Researcher: The target is a sigma24 family RNA polymerase sigma factor from Planococcus, possibly just one domain of it: MSIDEQLIRRLADRDKQALSEIYDRYHLLVWNFARRNQADQASCEELVHFVFHELWARPVEFENGRKLAIALIECCKSKMAVQQKMKKCC

The starting design is an 89-residue minibinder: SDSELAFEVLLQLIGIYSDVLDQADRREVDLEQAKAIYRRKAEAVIEKYRGSVSPASIRSLEEWARIIEGNLAPYAPALNRRLAARGEN

Predicted structure:
């Protein structure tokens, strides 16, 4: 069982240290993705915060046959798609 | 579309990163070996798609590969502490 799989199981058991360990492993990856897709630093910070907040709130949704790193980036892209759709409607 | 295929290729580069972190966690590779493995596999994936995505998307993916490889360096101090705690230096 991979370290990421162990971390997600610990997170599902509400181990907050597991969230910190996942953040250390993947924060830069998520940040770099946000930076290349957002206009300013505040928007990047909000997107990164959203992704890790969703991971804490619903860890099982990040465990669905996908690698954790991929699930984090897909969460990022999904949030940006919703934001872009709302801007067009406004 | 070109952007959808390019994103799927980016996800493959991210998957390679995750695999390399797992190898490092299992003590199968050190940092320099991890970088070399990542670079080789990332280059192979990008080359596989060179005729399928636009040249602009290829340049973006090549930049992504360099950025993702660079993420290994900040991870190295945490990895080295874990290896030292397990009696490996």
């Amino acid at each position: 069982m991979s370290i990421d799989e162990q971390l997600i199981r610990r997170l599902a058991d509400r181990d907050k240290q597991a969230l910190s360990e996942i953040y250390d492993r993947y924060h830069l990856l998520v940040w770099n993705f946000a930076r290349r897709n957002q206009a300013d630093q505040a928007s990047c910070e909000e997107l990164v915060h959203f992704v890790f907040h969703e991971l804490w709130a619903r860890p099982v949704e990040f465990e669905n046959g996908r690698k954790l790193a991929i699930a984090l980036i897909e969460c990022c892209k999904s949030k940006m798609a919703v934001q872009q759709k709302m801007k067009k409607c406004c | 579309s070109d952007s959808e295929l390019a994103f799927e290729v980016l996800l493959q580069l991210i998957g390679i990163y995750s695999d390399v972190l797992d190898q490092a966690d299992r003590r199968e590779v050190d940092l320099e070996q991890a970088k070399a493995i990542y670079r080789r596999k990332a280059e192979a994936v990008i080359e596989k798609y060179r005729g399928s995505v636009s040249p602009a998307s290829i340049r973006s993916l090549e930049e992504w590969a360099r950025i993702i490889e660079g993420n290994l360096a900040p991870y190295a101090p945490a990895l080295n502490r874990r290896l030292a705690a397990r009696g490996e230096n």

How does it sit?

Modeller: Every structure and outcome here is computed, with no measured affinity behind it. The binder uses helices 1 and 3. Its F7, L10, L11 and I14 cover a hydrophobic patch that includes target L29, F33, I70 and I73, while its D19 and D25 form salt bridges with target K67 and R25. From helix 3, W64 lies against target N32, F33 and R36.

Researcher: What does S18->Q do in binder helix 1?

Modeller: It is predicted to bind worse. Serine only grazes target D4, Y26, K67 and A69. Glutamine rests on K67 and hydrogen-bonds to D4 and the backbone of target L68 and A69. However, binder D22 now sits near the like-charged D4, and binder L21 leaves target R25. Accommodating the longer side chain may cost more than its hydrogen bonds return.

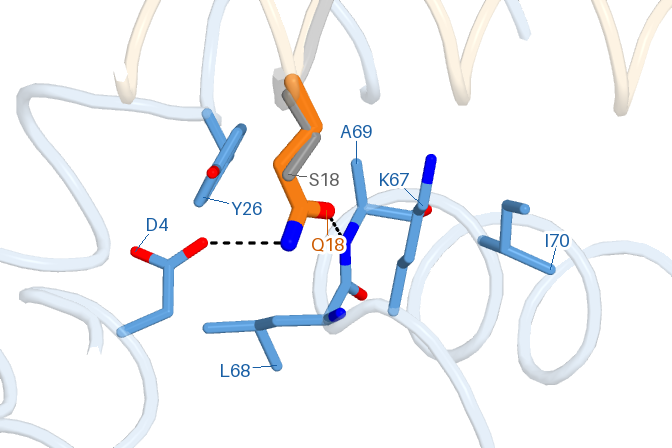
S18->Q, with the old side chain gray, the new one orange, and target D4, Y26, K67, L68, A69 and I70 blue. Only one of the repeated predictions is pictured each time, with dashes for its possible hydrogen bonds; the discussion ignores those that don't recur across predictions.

Researcher: And E63->D, in helix 3?

Modeller: Predicted affinity is about the same. Glutamate forms a salt bridge with target R36, which the shorter aspartate scarcely reaches. That bridge seems dispensable.

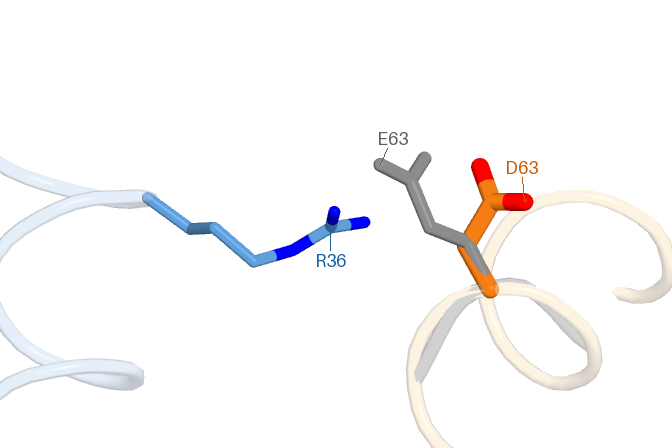
E63->D beside target R36.

Researcher: How about S18->I?

Modeller: This variant underperforms badly in silico. Isoleucine turns serine's light touch into packing against target K67, A69 and I70, but binder L11 loses target E74, binder I14 loses A69, and the backbone of binder G15 loses its hydrogen bond to K67. With both a polar and a hydrophobic replacement faring worse, I infer that position 18 has little room.

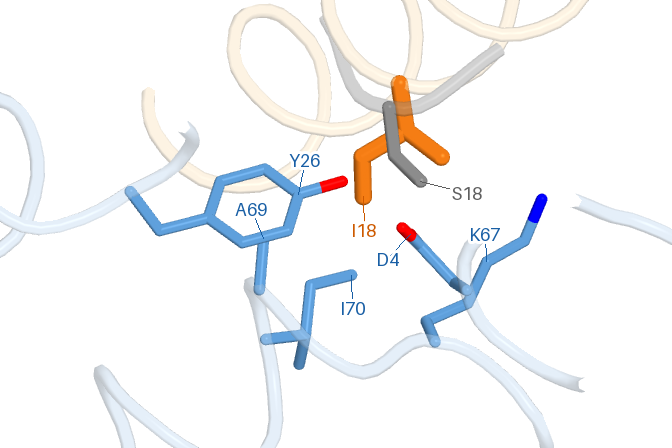
S18->I among target D4, Y26, K67, A69 and I70.

Researcher: What happens with I67->Q in helix 3?

Modeller: It is computed to be roughly neutral. Isoleucine touches target N32 and R36, whereas glutamine keeps only N32, and binder N71 slips off target L28. The site appears to tolerate a polar side chain.

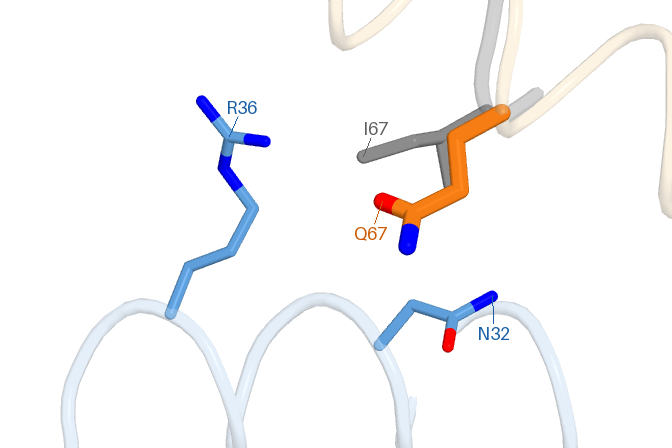
I67->Q with target N32 and R36.

Researcher: And next door, I68->R?

Modeller: That is predicted to impair binding severely. Both side chains contact target L29, and binder W64 now does too. In helix 1, though, L11, G15 and Y17 lose their respective contacts with target E74, K67 and Y26. A long, charged side chain at a hydrophobic spot may disturb how the whole binder is seated.

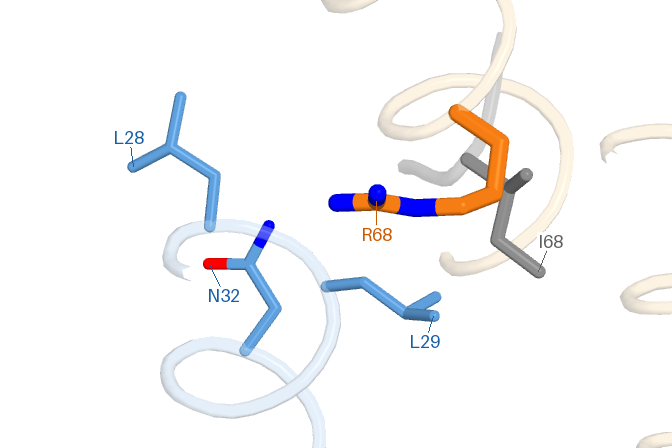
I68->R near target L28, L29 and N32.

Researcher: What about L72->F, also in helix 3?

Modeller: It outperforms the starting design in silico and becomes the incumbent. Neither leucine nor phenylalanine makes lasting contact with the target, and binder L21 and I68 actually lose their packing against target R25 and L29. The contacts don't explain the gain, though the larger ring might adjust packing within the binder.

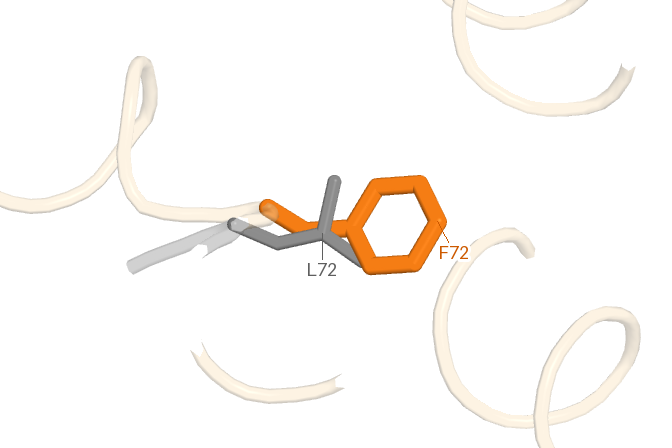
L72->F, with no target residue close enough to draw.

Researcher: With F72 carried forward, what does E43->K do?

Modeller: Predicted binding hardly moves. This helix 2 position has no stable contact with the target before or after, which may be why reversing its charge matters so little.

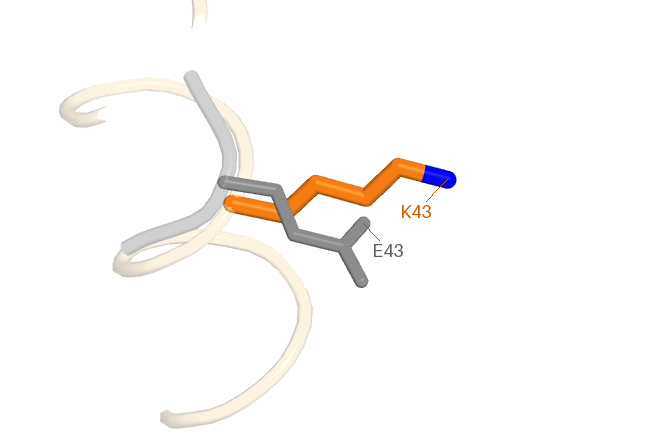
E43->K, with no target residue near enough to show.

Researcher: How does F7->W fare in helix 1?

Modeller: It is level with the incumbent in silico. Tryptophan lies against target F33, I73 and K77 just as phenylalanine does, although binder L11 loses target E74. The larger aromatic ring seems to do the same job, and F7 stays.

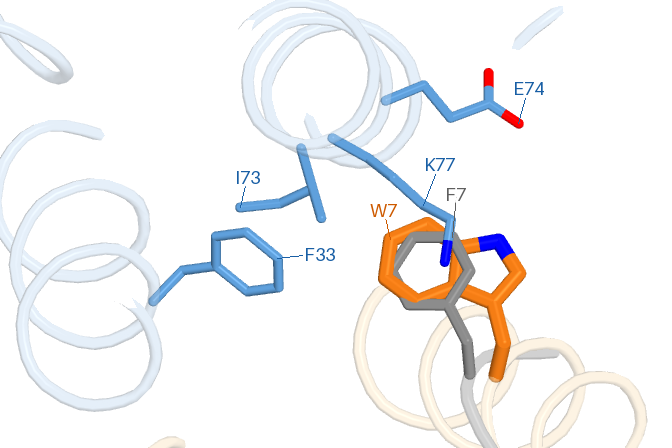
F7->W with target F33, I73, E74 and K77.

Researcher: And R86->K, late in helix 3?

Modeller: Predicted affinity is essentially unchanged. The substitution keeps the positive charge, and neither side chain engages the target consistently in this comparison.

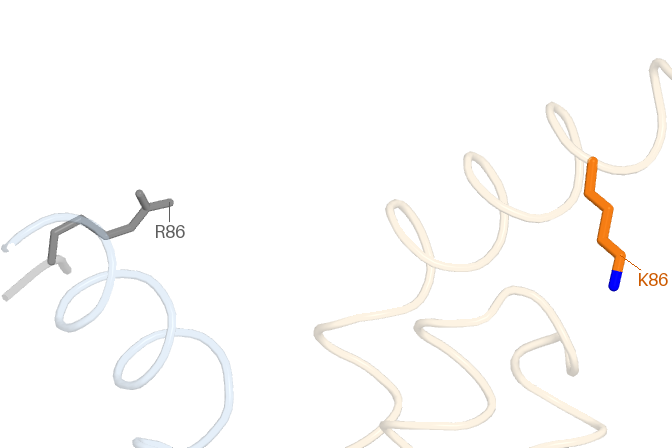
R86->K, with the old binder laid onto the new pose and no target residue close enough to draw.

Researcher: What about E88->Q, in the terminal loop?

Modeller: It makes no appreciable difference to computed binding. A negative charge is removed, but neither glutamate nor glutamine settles against the target.

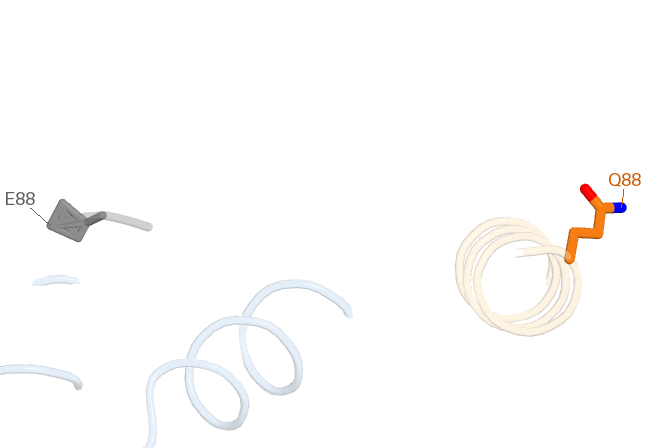
E88->Q, with the old binder overlaid on the new pose and no target residue near enough to show.

Researcher: Back in helix 1, what does F7->R do?

Modeller: Predicted affinity is far lower. The ring's packing against target F33, I73 and K77 disappears, and arginine puts a positive charge near that same K77. Binder L10, L11 and I14 also lose target F33, E74 and I73, respectively. Since tryptophan is tolerated, this site probably needs a broad hydrophobic face, with charge repulsion adding to arginine's cost.

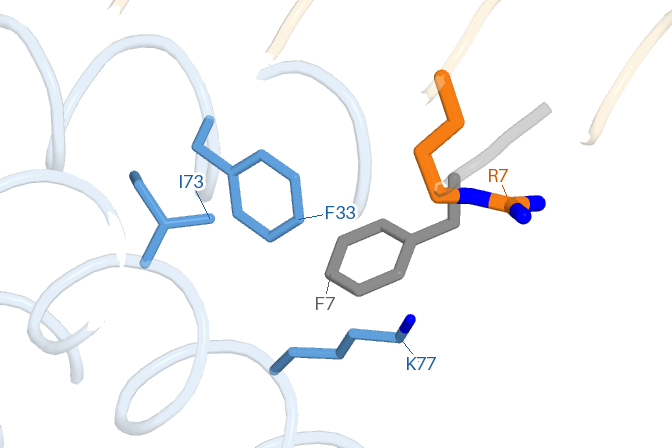
F7->R beside target F33, I73 and K77.

Researcher: And L11->G, a turn along the helix?

Modeller: It is predicted to bind about as well as the incumbent. There, leucine contacts target I70, I73 and E74, while glycine just brushes I70. Other contacts shift: binder F7 picks up E74, binder S18 hydrogen-bonds to target Y26, binder L21 trades Y26 for target R25, and binder I14 loses I73. The new contacts may offset the missing side chain.

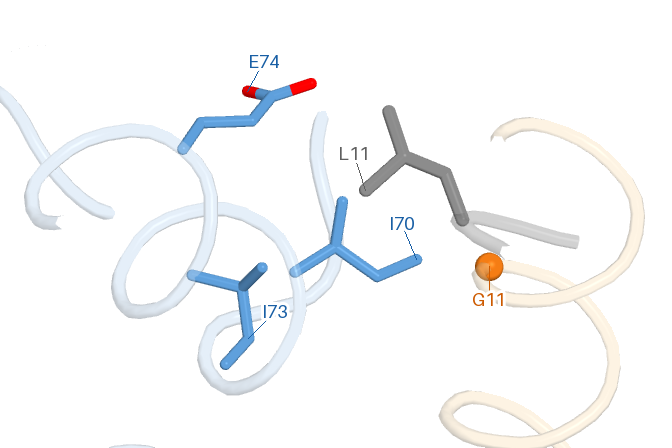
L11->G with target I70, I73 and E74.

Researcher: What comes of I14->L?

Modeller: The computed effect is negligible. Leucine keeps target L29, I70 and I73 but drops A69. Binder S18 gains contact with target K67, and binder Y75 with target I3 and E21, while binder G15, L21 and N71 lose interactions with target K67, Y26 and N32. A hydrophobic side chain of equal size looks like an even trade.

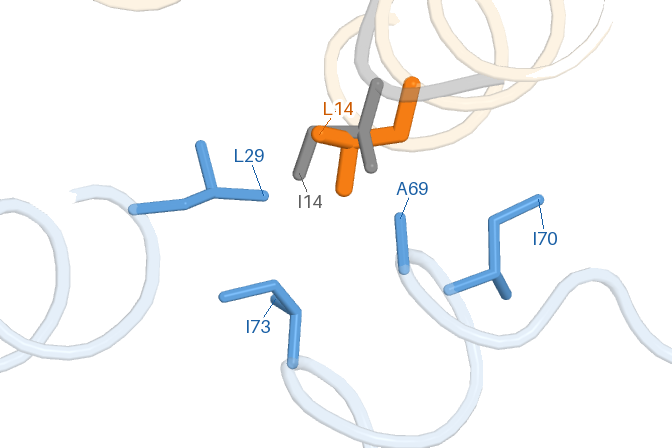
I14->L among target L29, A69, I70 and I73.

Researcher: How about L83->R in helix 3?

Modeller: The variant roughly ties with the incumbent in silico. Target E21 and D24 are in the vicinity and could in principle pair with arginine, but like leucine it finds no steady partner on the target.

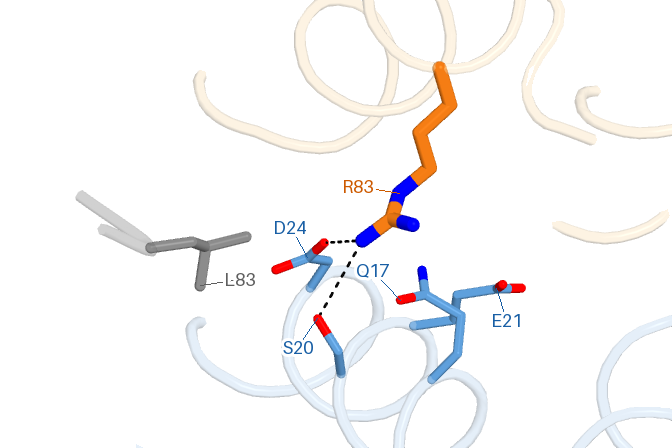
L83->R, with the old binder laid onto the new pose, near target Q17, S20, E21 and D24.

Researcher: And W64->V, in the same helix?

Modeller: Predicted binding stays about where it is. Tryptophan spans target N32, F33 and R36, and valine reaches only R36. Binder I67 and N71 lose target R36 and L28, but binder Y17 and I68 both gain packing against target L29, which may compensate. The incumbent still carries only L72->F.

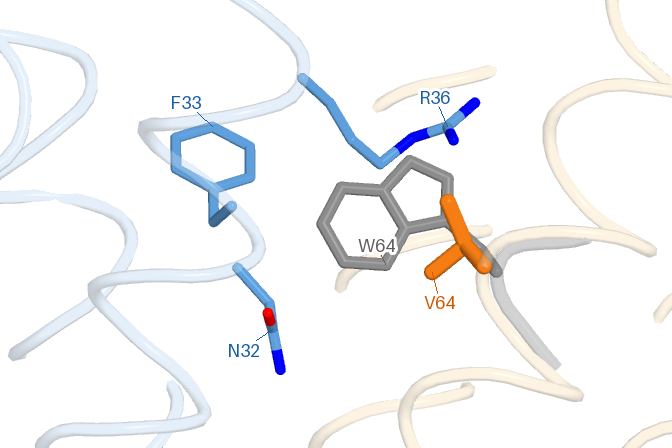
W64->V with target N32, F33 and R36.

Researcher: What does A24->L do in helix 1?

Modeller: It is computed to be favorable, and this variant becomes the incumbent. Neither alanine nor leucine holds a contact with the target, so the effect is presumably indirect. Nearby, binder S18 gains a hydrogen bond to target Y26, binder L21 regains target R25, and binder D22 hydrogen-bonds to the backbone of target I3. Binder L11 and I14 lose target E74 and I70. Leucine may help seat the end of helix 1.

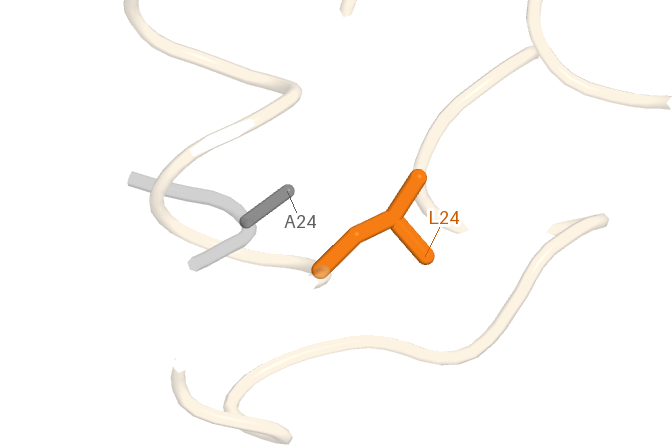
A24->L, with no target residue close enough to draw.

Researcher: Which design comes out best overall?

Modeller: The one combining L72->F and A24->L: SDSELAFEVLLQLIGIYSDVLDQLDRREVDLEQAKAIYRRKAEAVIEKYRGSVSPASIRSLEEWARIIEGNFAPYAPALNRRLAARGEN

It is predicted to bind far better than the starting design, and its interface is modelled with confidence. The hydrophobic center remains, with added contacts at the edge, including salt bridges from binder D22, R82 and R86 to target R25, D24 and E21. Their individual contributions are unclear.

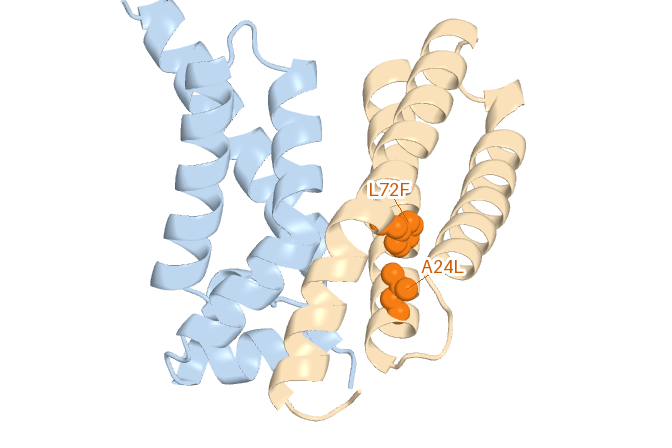
The final complex, with the target pale blue, the binder pale orange, and the side chains changed by A24->L and L72->F as orange spheres.

Researcher: So what does this target want from a binder?

Modeller: The predictions favor an aromatic residue at binder position 7, against target F33, I73 and K77, and hydrophobic side chains at 14 and 68, around target L29. They favor a small serine at 18, along with leucine at 24 and phenylalanine at 72, which seem to act indirectly. Binder D19 and D25 pair with target K67 and R25, though no variant tests them. Binder positions 11, 63, 64 and 67 touch the target, yet each tolerates a substitution on its own. The predictions argue against extra bulk at 18 and against arginine at 7 or 68, where the target offers a largely hydrophobic surface.